User: The target is the Thioesterase domain-containing protein from Actinomycetes: MSDTDRAATDADDAAPSRPAATARTATPADGASPATGAVLAELQRVTRGTLAERLGIQLLEARADRVVGTMPVAGNTQPYGLLHGGASVALAETLGSYAAALHAGPGRQAVGLEVSATHHRGVRDGVVTGRATALHLGRTTASYEIVVEDETARRVCTARLTCLLIAARGESQSTDTSDLLATEPASVADPRD

The starting minibinder is: GLSRQKQIQAILYMAQLPQKKVTKEELYKFIKENGFDSEEHKELREKLIKAFEAEQEAKKKKQ

The two are predicted to dock like this:
Amino acid sequence: MSDTDRAATDADDAAPSRPAATARTATPADGASPATGAVLAELQRVTRGTLAERLGIQLLEARADRVVGTMPVAGNTQPYGLLHGGASVALAETLGSYAAALHAGPGRQAVGLEVSATHHRGVRDGVVTGRATALHLGRTTASYEIVVEDETARRVCTARLTCLLIAARGESQSTDTSDLLATEPASVADPRD
Amino acid sequence: GLSRQKQIQAILYMAQLPQKKVTKEELYKFIKENGFDSEEHKELREKLIKAFEAEQEAKKKKQ
């Protein structure tokens, strides 16, 4: 729905109340799963001493096709008191990378390849919420859109993250570029998307 | 030193439990093949087993 929406750009769509979520209660599913709670607890523990902890990122949902988390504005501002755009990008990278890791599973790992972002609105206080949703869940790549909103659901930042999925290091410990490039990509037509 | 990488592996394994049918045999195969059966990883192994058992119990009560 970004500006790539070529639909005549009739910005006077002020009337259309979206047929919101159908009658189903858009409520997130079974938040009661014991494994879900264990995952969130362990993610909190593993973030100790990392950038995610410094930014105050907290996860609310974590699935391969959707990761949701929050970040406070306080402590993450630029000199004029607005949320730093780089903090929004770090939130986006974190949420998308977690989603990519969940897609890759325990035998692989996700490595960030590219992140881009557009900042739409400044935020002075409160908490922002980032929502990563899958754009492509492939065998060798995964990509996500991350939308960051303020407490009134206004769009603050739109980001895209692409991750490369590689074998997890068990015994080889090889992550240098030569291993990643050792495929025989027989230039099979132009399939890079 | 191994703890962060093993913690992440355990997290990723536990995360799939609500969404997939995982058997006890598959759990123990994962534990053995990924080196969680040693004494130095006892805590993570116990977390894996506890999460699996709790999830299986919760799934039974929903049937």

Expert: All structures and binding outcomes here are computational estimates, not measurements.

User: What happens on changing the binder's alanine 51 to valine?

Expert: The variant ranks better and becomes the baseline. On helix 3, Ala51 only grazes target Ala38, whereas Val51 rests against both Ala35 and Ala38. Its extra methyl groups probably fill space beside these small nonpolar residues, though the pose also shifts, bringing binder Tyr13 and Gln16 onto target Pro106.

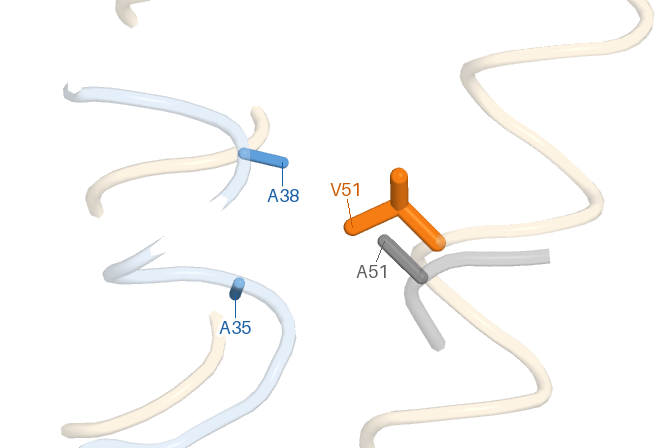
Alanine 51 (gray) to valine (orange), with target Ala35 and Ala38 in blue. These views use one predicted model apiece and draw its polar contacts as dashes; the description keeps to bonds found in a majority of the models.

User: And glutamine 7 to leucine?

Expert: Predicted affinity decreases sharply. Either helix 1 side chain lies against target Val46, but the binder shifts and its Tyr13 leaves target Pro106. Leucine would seem to suit a valine neighbor, so the local contact does not explain the loss.

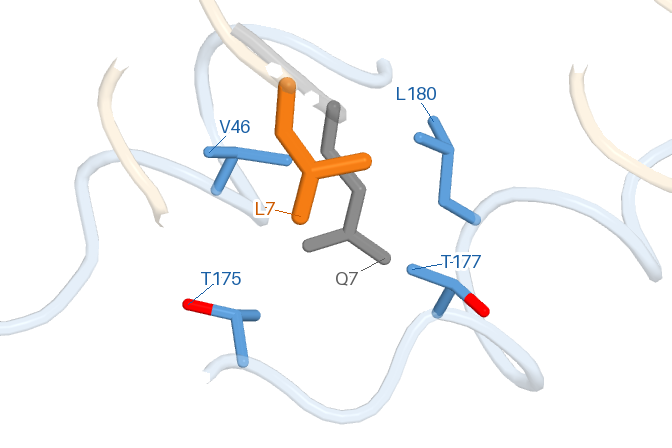
Glutamine 7 to leucine, overlaid near target Val46.

User: What about leucine 12 to phenylalanine?

Expert: It ranks far worse. Like leucine, the ring reaches from helix 1 to target Ala101, Leu102, Gly105 and Pro106. It gains no new partner, and its rigid bulk may fit this helix end and loop less comfortably.

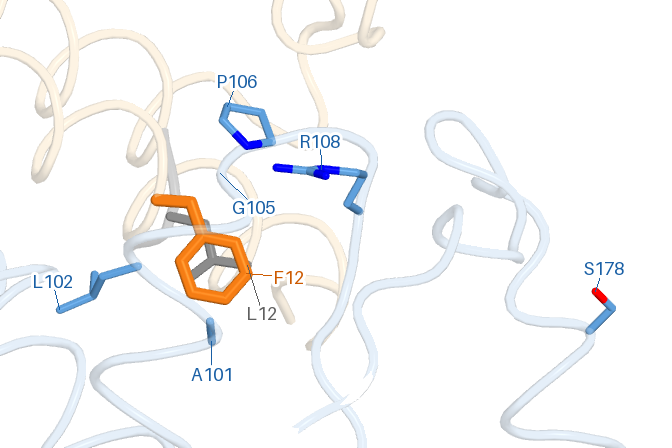
Leucine 12 to phenylalanine, with target Ala101, Leu102, Gly105 and Pro106.

User: How does glutamate 55 to tryptophan fare?

Expert: The calculation strongly disfavors it. From helix 3, Glu55 hydrogen-bonds to target Ser33 and the backbone of Ala35, while tryptophan merely brushes them. The pose moves, and binder Leu17 and Pro18 lose their packing against target Ala35, suggesting that the carboxylate anchors this region.

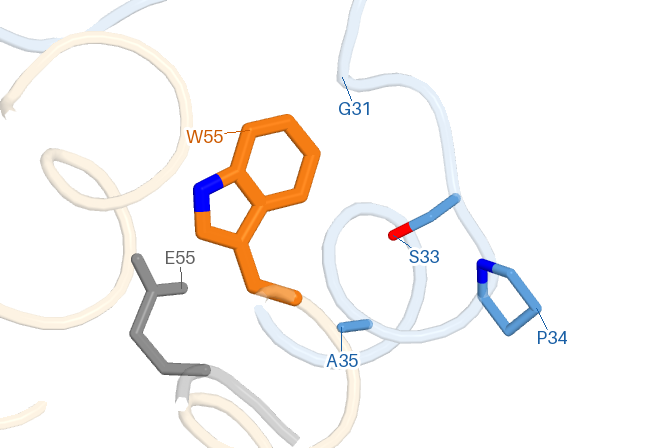
Glutamate 55 to tryptophan, beside target Ser33, Pro34 and Ala35.

User: What does arginine 4 to histidine do?

Expert: Predicted affinity is about unchanged, so the baseline keeps arginine. Early in helix 1, Arg4 hydrogen-bonds to the backbone of target Arg48; histidine just skims target Val46. That bond appears dispensable.

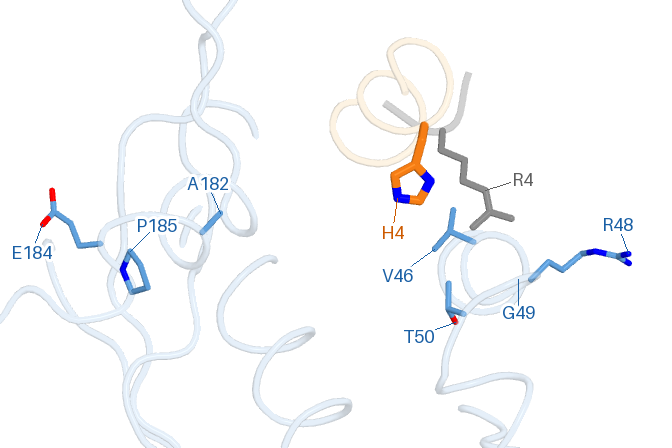
Arginine 4 to histidine, near target Val46 and Arg48.

User: And proline 18 to glycine?

Expert: It ranks about level and is not kept. Pro18, on helix 1, sits against target Ala35, while glycine hardly reaches Ala35 or Ser33. In the shifted pose, binder Met14 meets target Glu42, perhaps offsetting the lost packing.

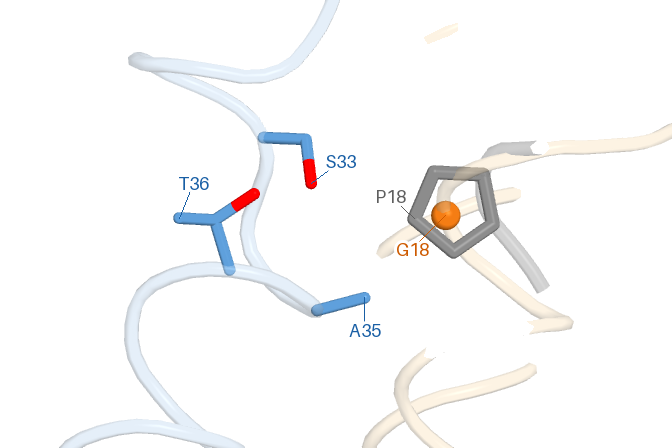
Proline 18 to glycine, with target Ser33, Ala35 and Thr36.

User: What about glutamate 55 to asparagine?

Expert: This variant underperforms badly in silico. Asparagine is polar but shorter and neutral, and both hydrogen bonds, to target Ser33 and Ala35, disappear. The binder shifts, taking its Leu12 off target Ala101, Gly105 and Pro106. Polarity alone seems insufficient at position 55.

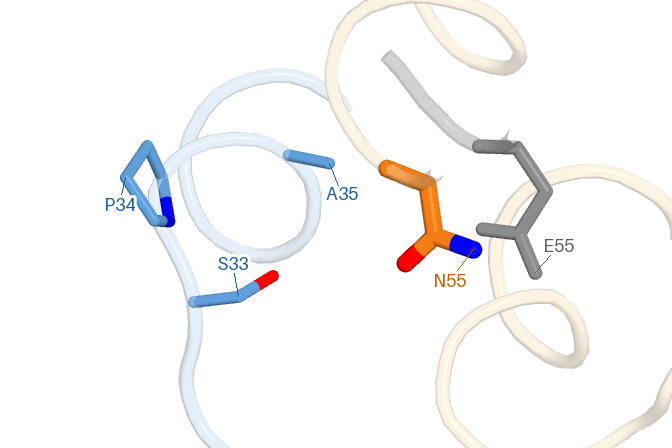
Glutamate 55 to asparagine, beside target Ser33, Pro34 and Ala35.

User: How does arginine 4 to glutamine compare?

Expert: It ranks far worse. No reliable pose emerges, so it is unclear what replaces arginine's bond to target Arg48. Histidine loses that bond without penalty, so its loss alone would not explain this result.

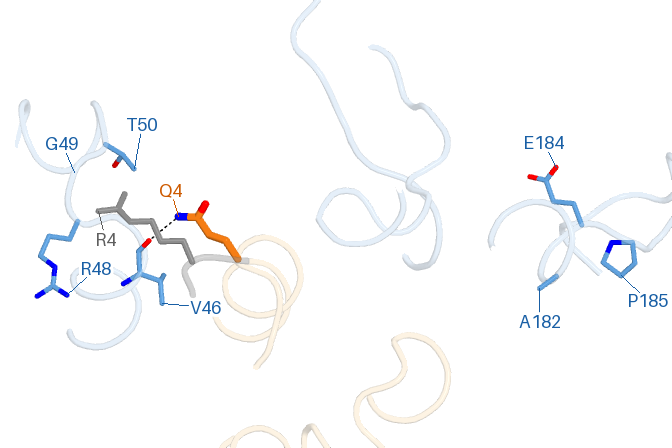
Arginine 4 to glutamine, near target Val46 and Arg48.

User: And glutamate 55 to valine?

Expert: Predicted affinity decreases. Valine settles against target Pro34 and Ala35 in a shifted pose, but its side chain cannot hydrogen-bond. Nonpolar contact apparently does not make up for glutamate's bonds.

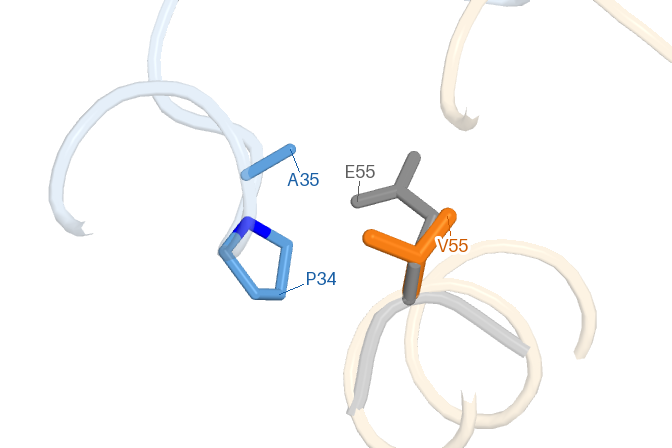
Glutamate 55 to valine, overlaid beside target Pro34 and Ala35.

User: What comes of proline 18 to alanine?

Expert: It is heavily disfavored by the calculation. Alanine retains the contact with target Ala35, yet the binder repositions and its Leu12 leaves target Ala101, Gly105 and Pro106. That rearrangement may be the cost; since glycine is tolerated, proline itself does not seem essential.

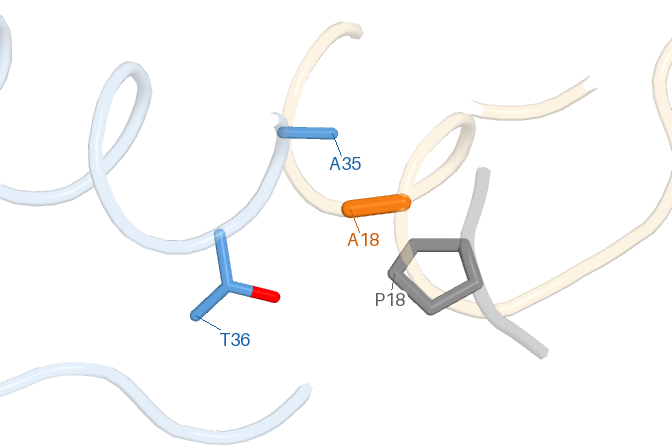
Proline 18 to alanine, overlaid near target Ala35 and Thr36.

User: What about leucine 12 to lysine?

Expert: Predicted affinity increases, and Lys12 joins Val51 in the baseline. Lysine gives up leucine's contact with target Leu102 but keeps Ala101, Gly105 and Pro106, and adds hydrogen bonds to the backbones of Gly105 and Arg108. Its flexible carbon chain likely supplies the packing while its amino group satisfies exposed carbonyls.

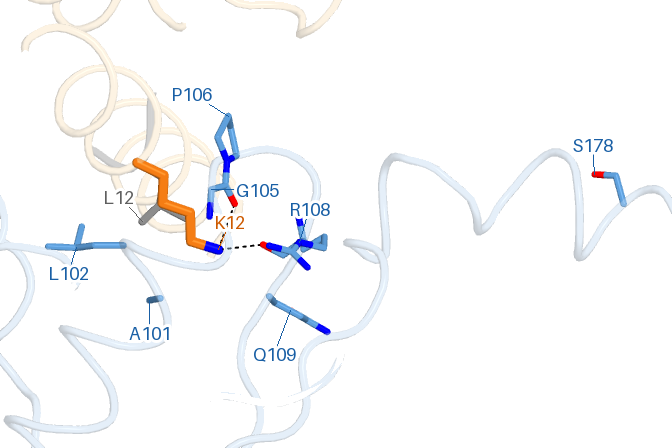
Leucine 12 to lysine, with target Ala101, Gly105, Pro106 and Arg108.

User: How does tyrosine 13 to glutamate fare?

Expert: The variant ranks far worse. On helix 1, tyrosine only lightly touches target Pro106; glutamate presses against it and hydrogen-bonds to the backbone of target Gly107. However, the binder adopts a different pose, so these local gains may come at the expense of the overall fit.

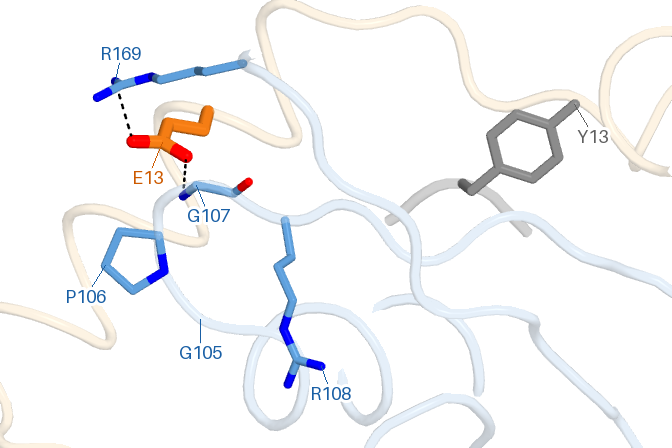
Tyrosine 13 to glutamate, overlaid near target Pro106 and Gly107.

User: And lysine 12 to tyrosine?

Expert: Predicted affinity decreases steeply. Tyrosine still contacts target Ala101, Gly105 and Pro106, but the backbone bonds to Gly105 and Arg108 vanish. Together with the phenylalanine result, this suggests that aromatic rings suit the site poorly.

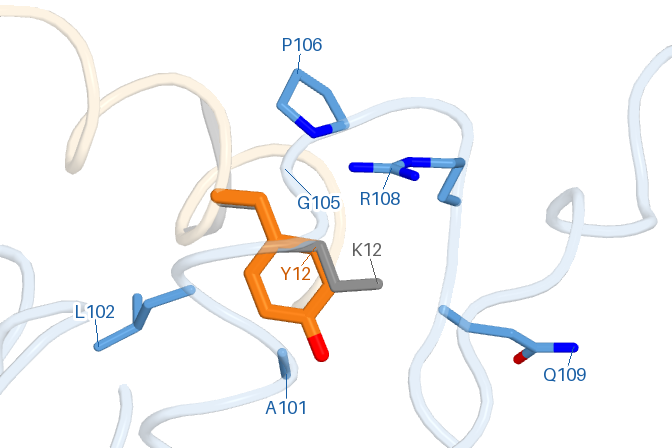
Lysine 12 to tyrosine, with target Ala101, Gly105, Pro106 and Arg108.

User: What does alanine 58 to tryptophan do?

Expert: It outperforms the baseline in silico and is carried forward. Late in helix 3, alanine reaches only target Pro34, whereas tryptophan covers Ala32, Ser33 and Pro34. The broad ring plausibly gives this loop a surface to lie on, and proline often pairs well with aromatics. Binder Ala15 also gains contact with target Val39.

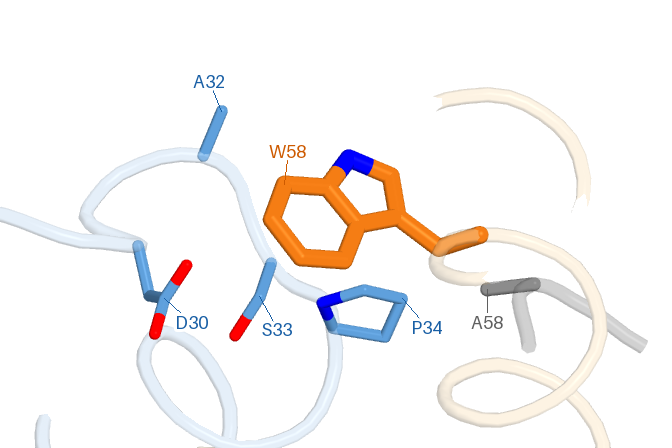
Alanine 58 to tryptophan, beside target Ala32, Ser33 and Pro34.

User: What about glutamine 9 to glutamate?

Expert: The calculation has no clear preference, so glutamine stays. Both helix 1 residues contact target Pro106, and glutamate adds a hydrogen bond to the backbone of Gly107. Meanwhile binder Lys12 loses its bond to target Gly105, possibly an even trade.

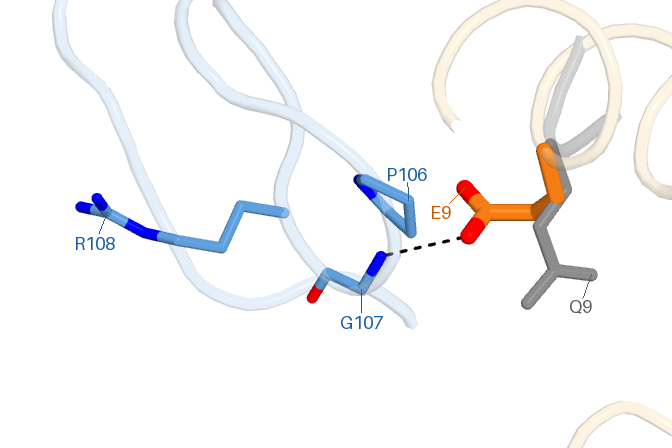
Glutamine 9 to glutamate, overlaid near target Pro106, Gly107 and Arg108.

User: And glutamine 16 to leucine?

Expert: Predicted affinity holds about steady, and the baseline stands. On helix 1, leucine leans on target Pro106, where glutamine only grazes Gly105 and Pro106. Binder Ala15 loses target Val39, which may cancel any benefit.

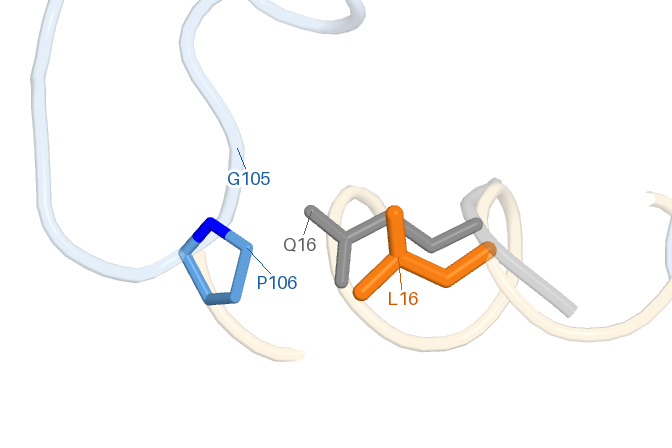
Glutamine 16 to leucine, with target Gly105 and Pro106.

User: How does leucine 2 to isoleucine compare?

Expert: It ranks about the same and is not adopted. Neither residue at this loop position makes lasting contact with the target, consistent with a neutral change.

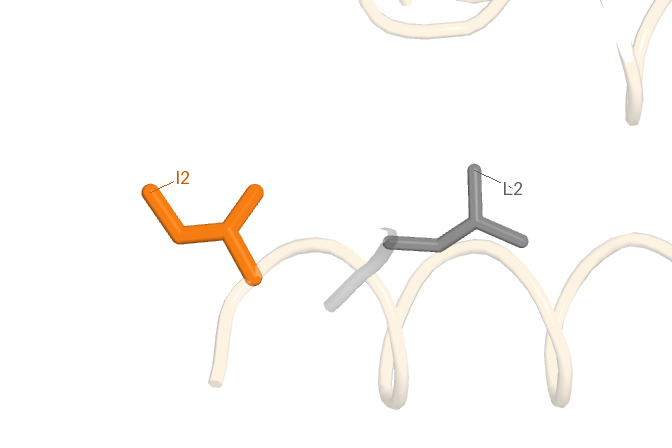
Leucine 2 to isoleucine, overlaid, with no target residue near enough to draw.

User: Which design ranks best overall?

Expert: The one combining alanine 51 to valine, leucine 12 to lysine and alanine 58 to tryptophan. It ranks far better than the start, with a confidently predicted interface.

Its sequence is: GLSRQKQIQAIKYMAQLPQKKVTKEELYKFIKENGFDSEEHKELREKLIKVFEAEQEWKKKKQ

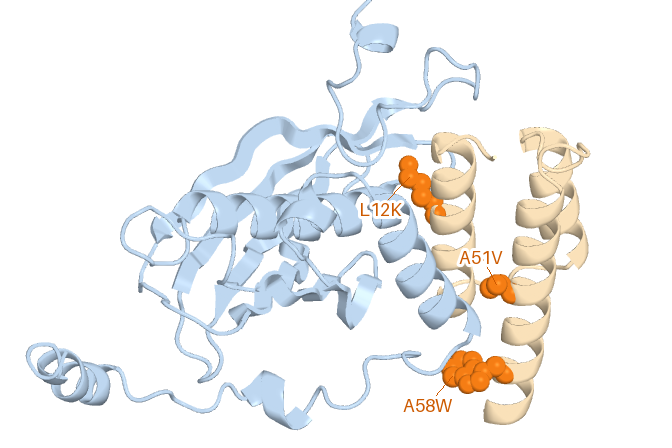
The final complex, with the target pale blue, the binder pale orange and the changed side chains as orange spheres.

User: What does this target want from a binder?

Expert: On helix 3, the predictions favor a compact hydrophobic Val51 against target Ala35 and Ala38, and a broad aromatic Trp58 over target Ala32 to Pro34. Between them, they favor Glu55, hydrogen-bonded to target Ser33 and the Ala35 backbone; tryptophan, asparagine and valine all rank worse there.

On helix 1, they favor a long, flexible hydrogen-bond donor, Lys12, reaching the backbones of target Gly105 and Arg108. Binder Ile11 and Ala15 provide nonpolar contact with the target's helices, and binder Lys47 on helix 3 forms a salt bridge with target Glu42, though no variant tests these three.

The calculation disfavors phenylalanine or tyrosine at binder position 12, as well as Leu7, Glu13, Ala18 and, with an uncertain pose, Gln4. Overall, it favors added packing or backbone hydrogen bonds that preserve the existing anchors, so each new contact needs weighing against what moves elsewhere.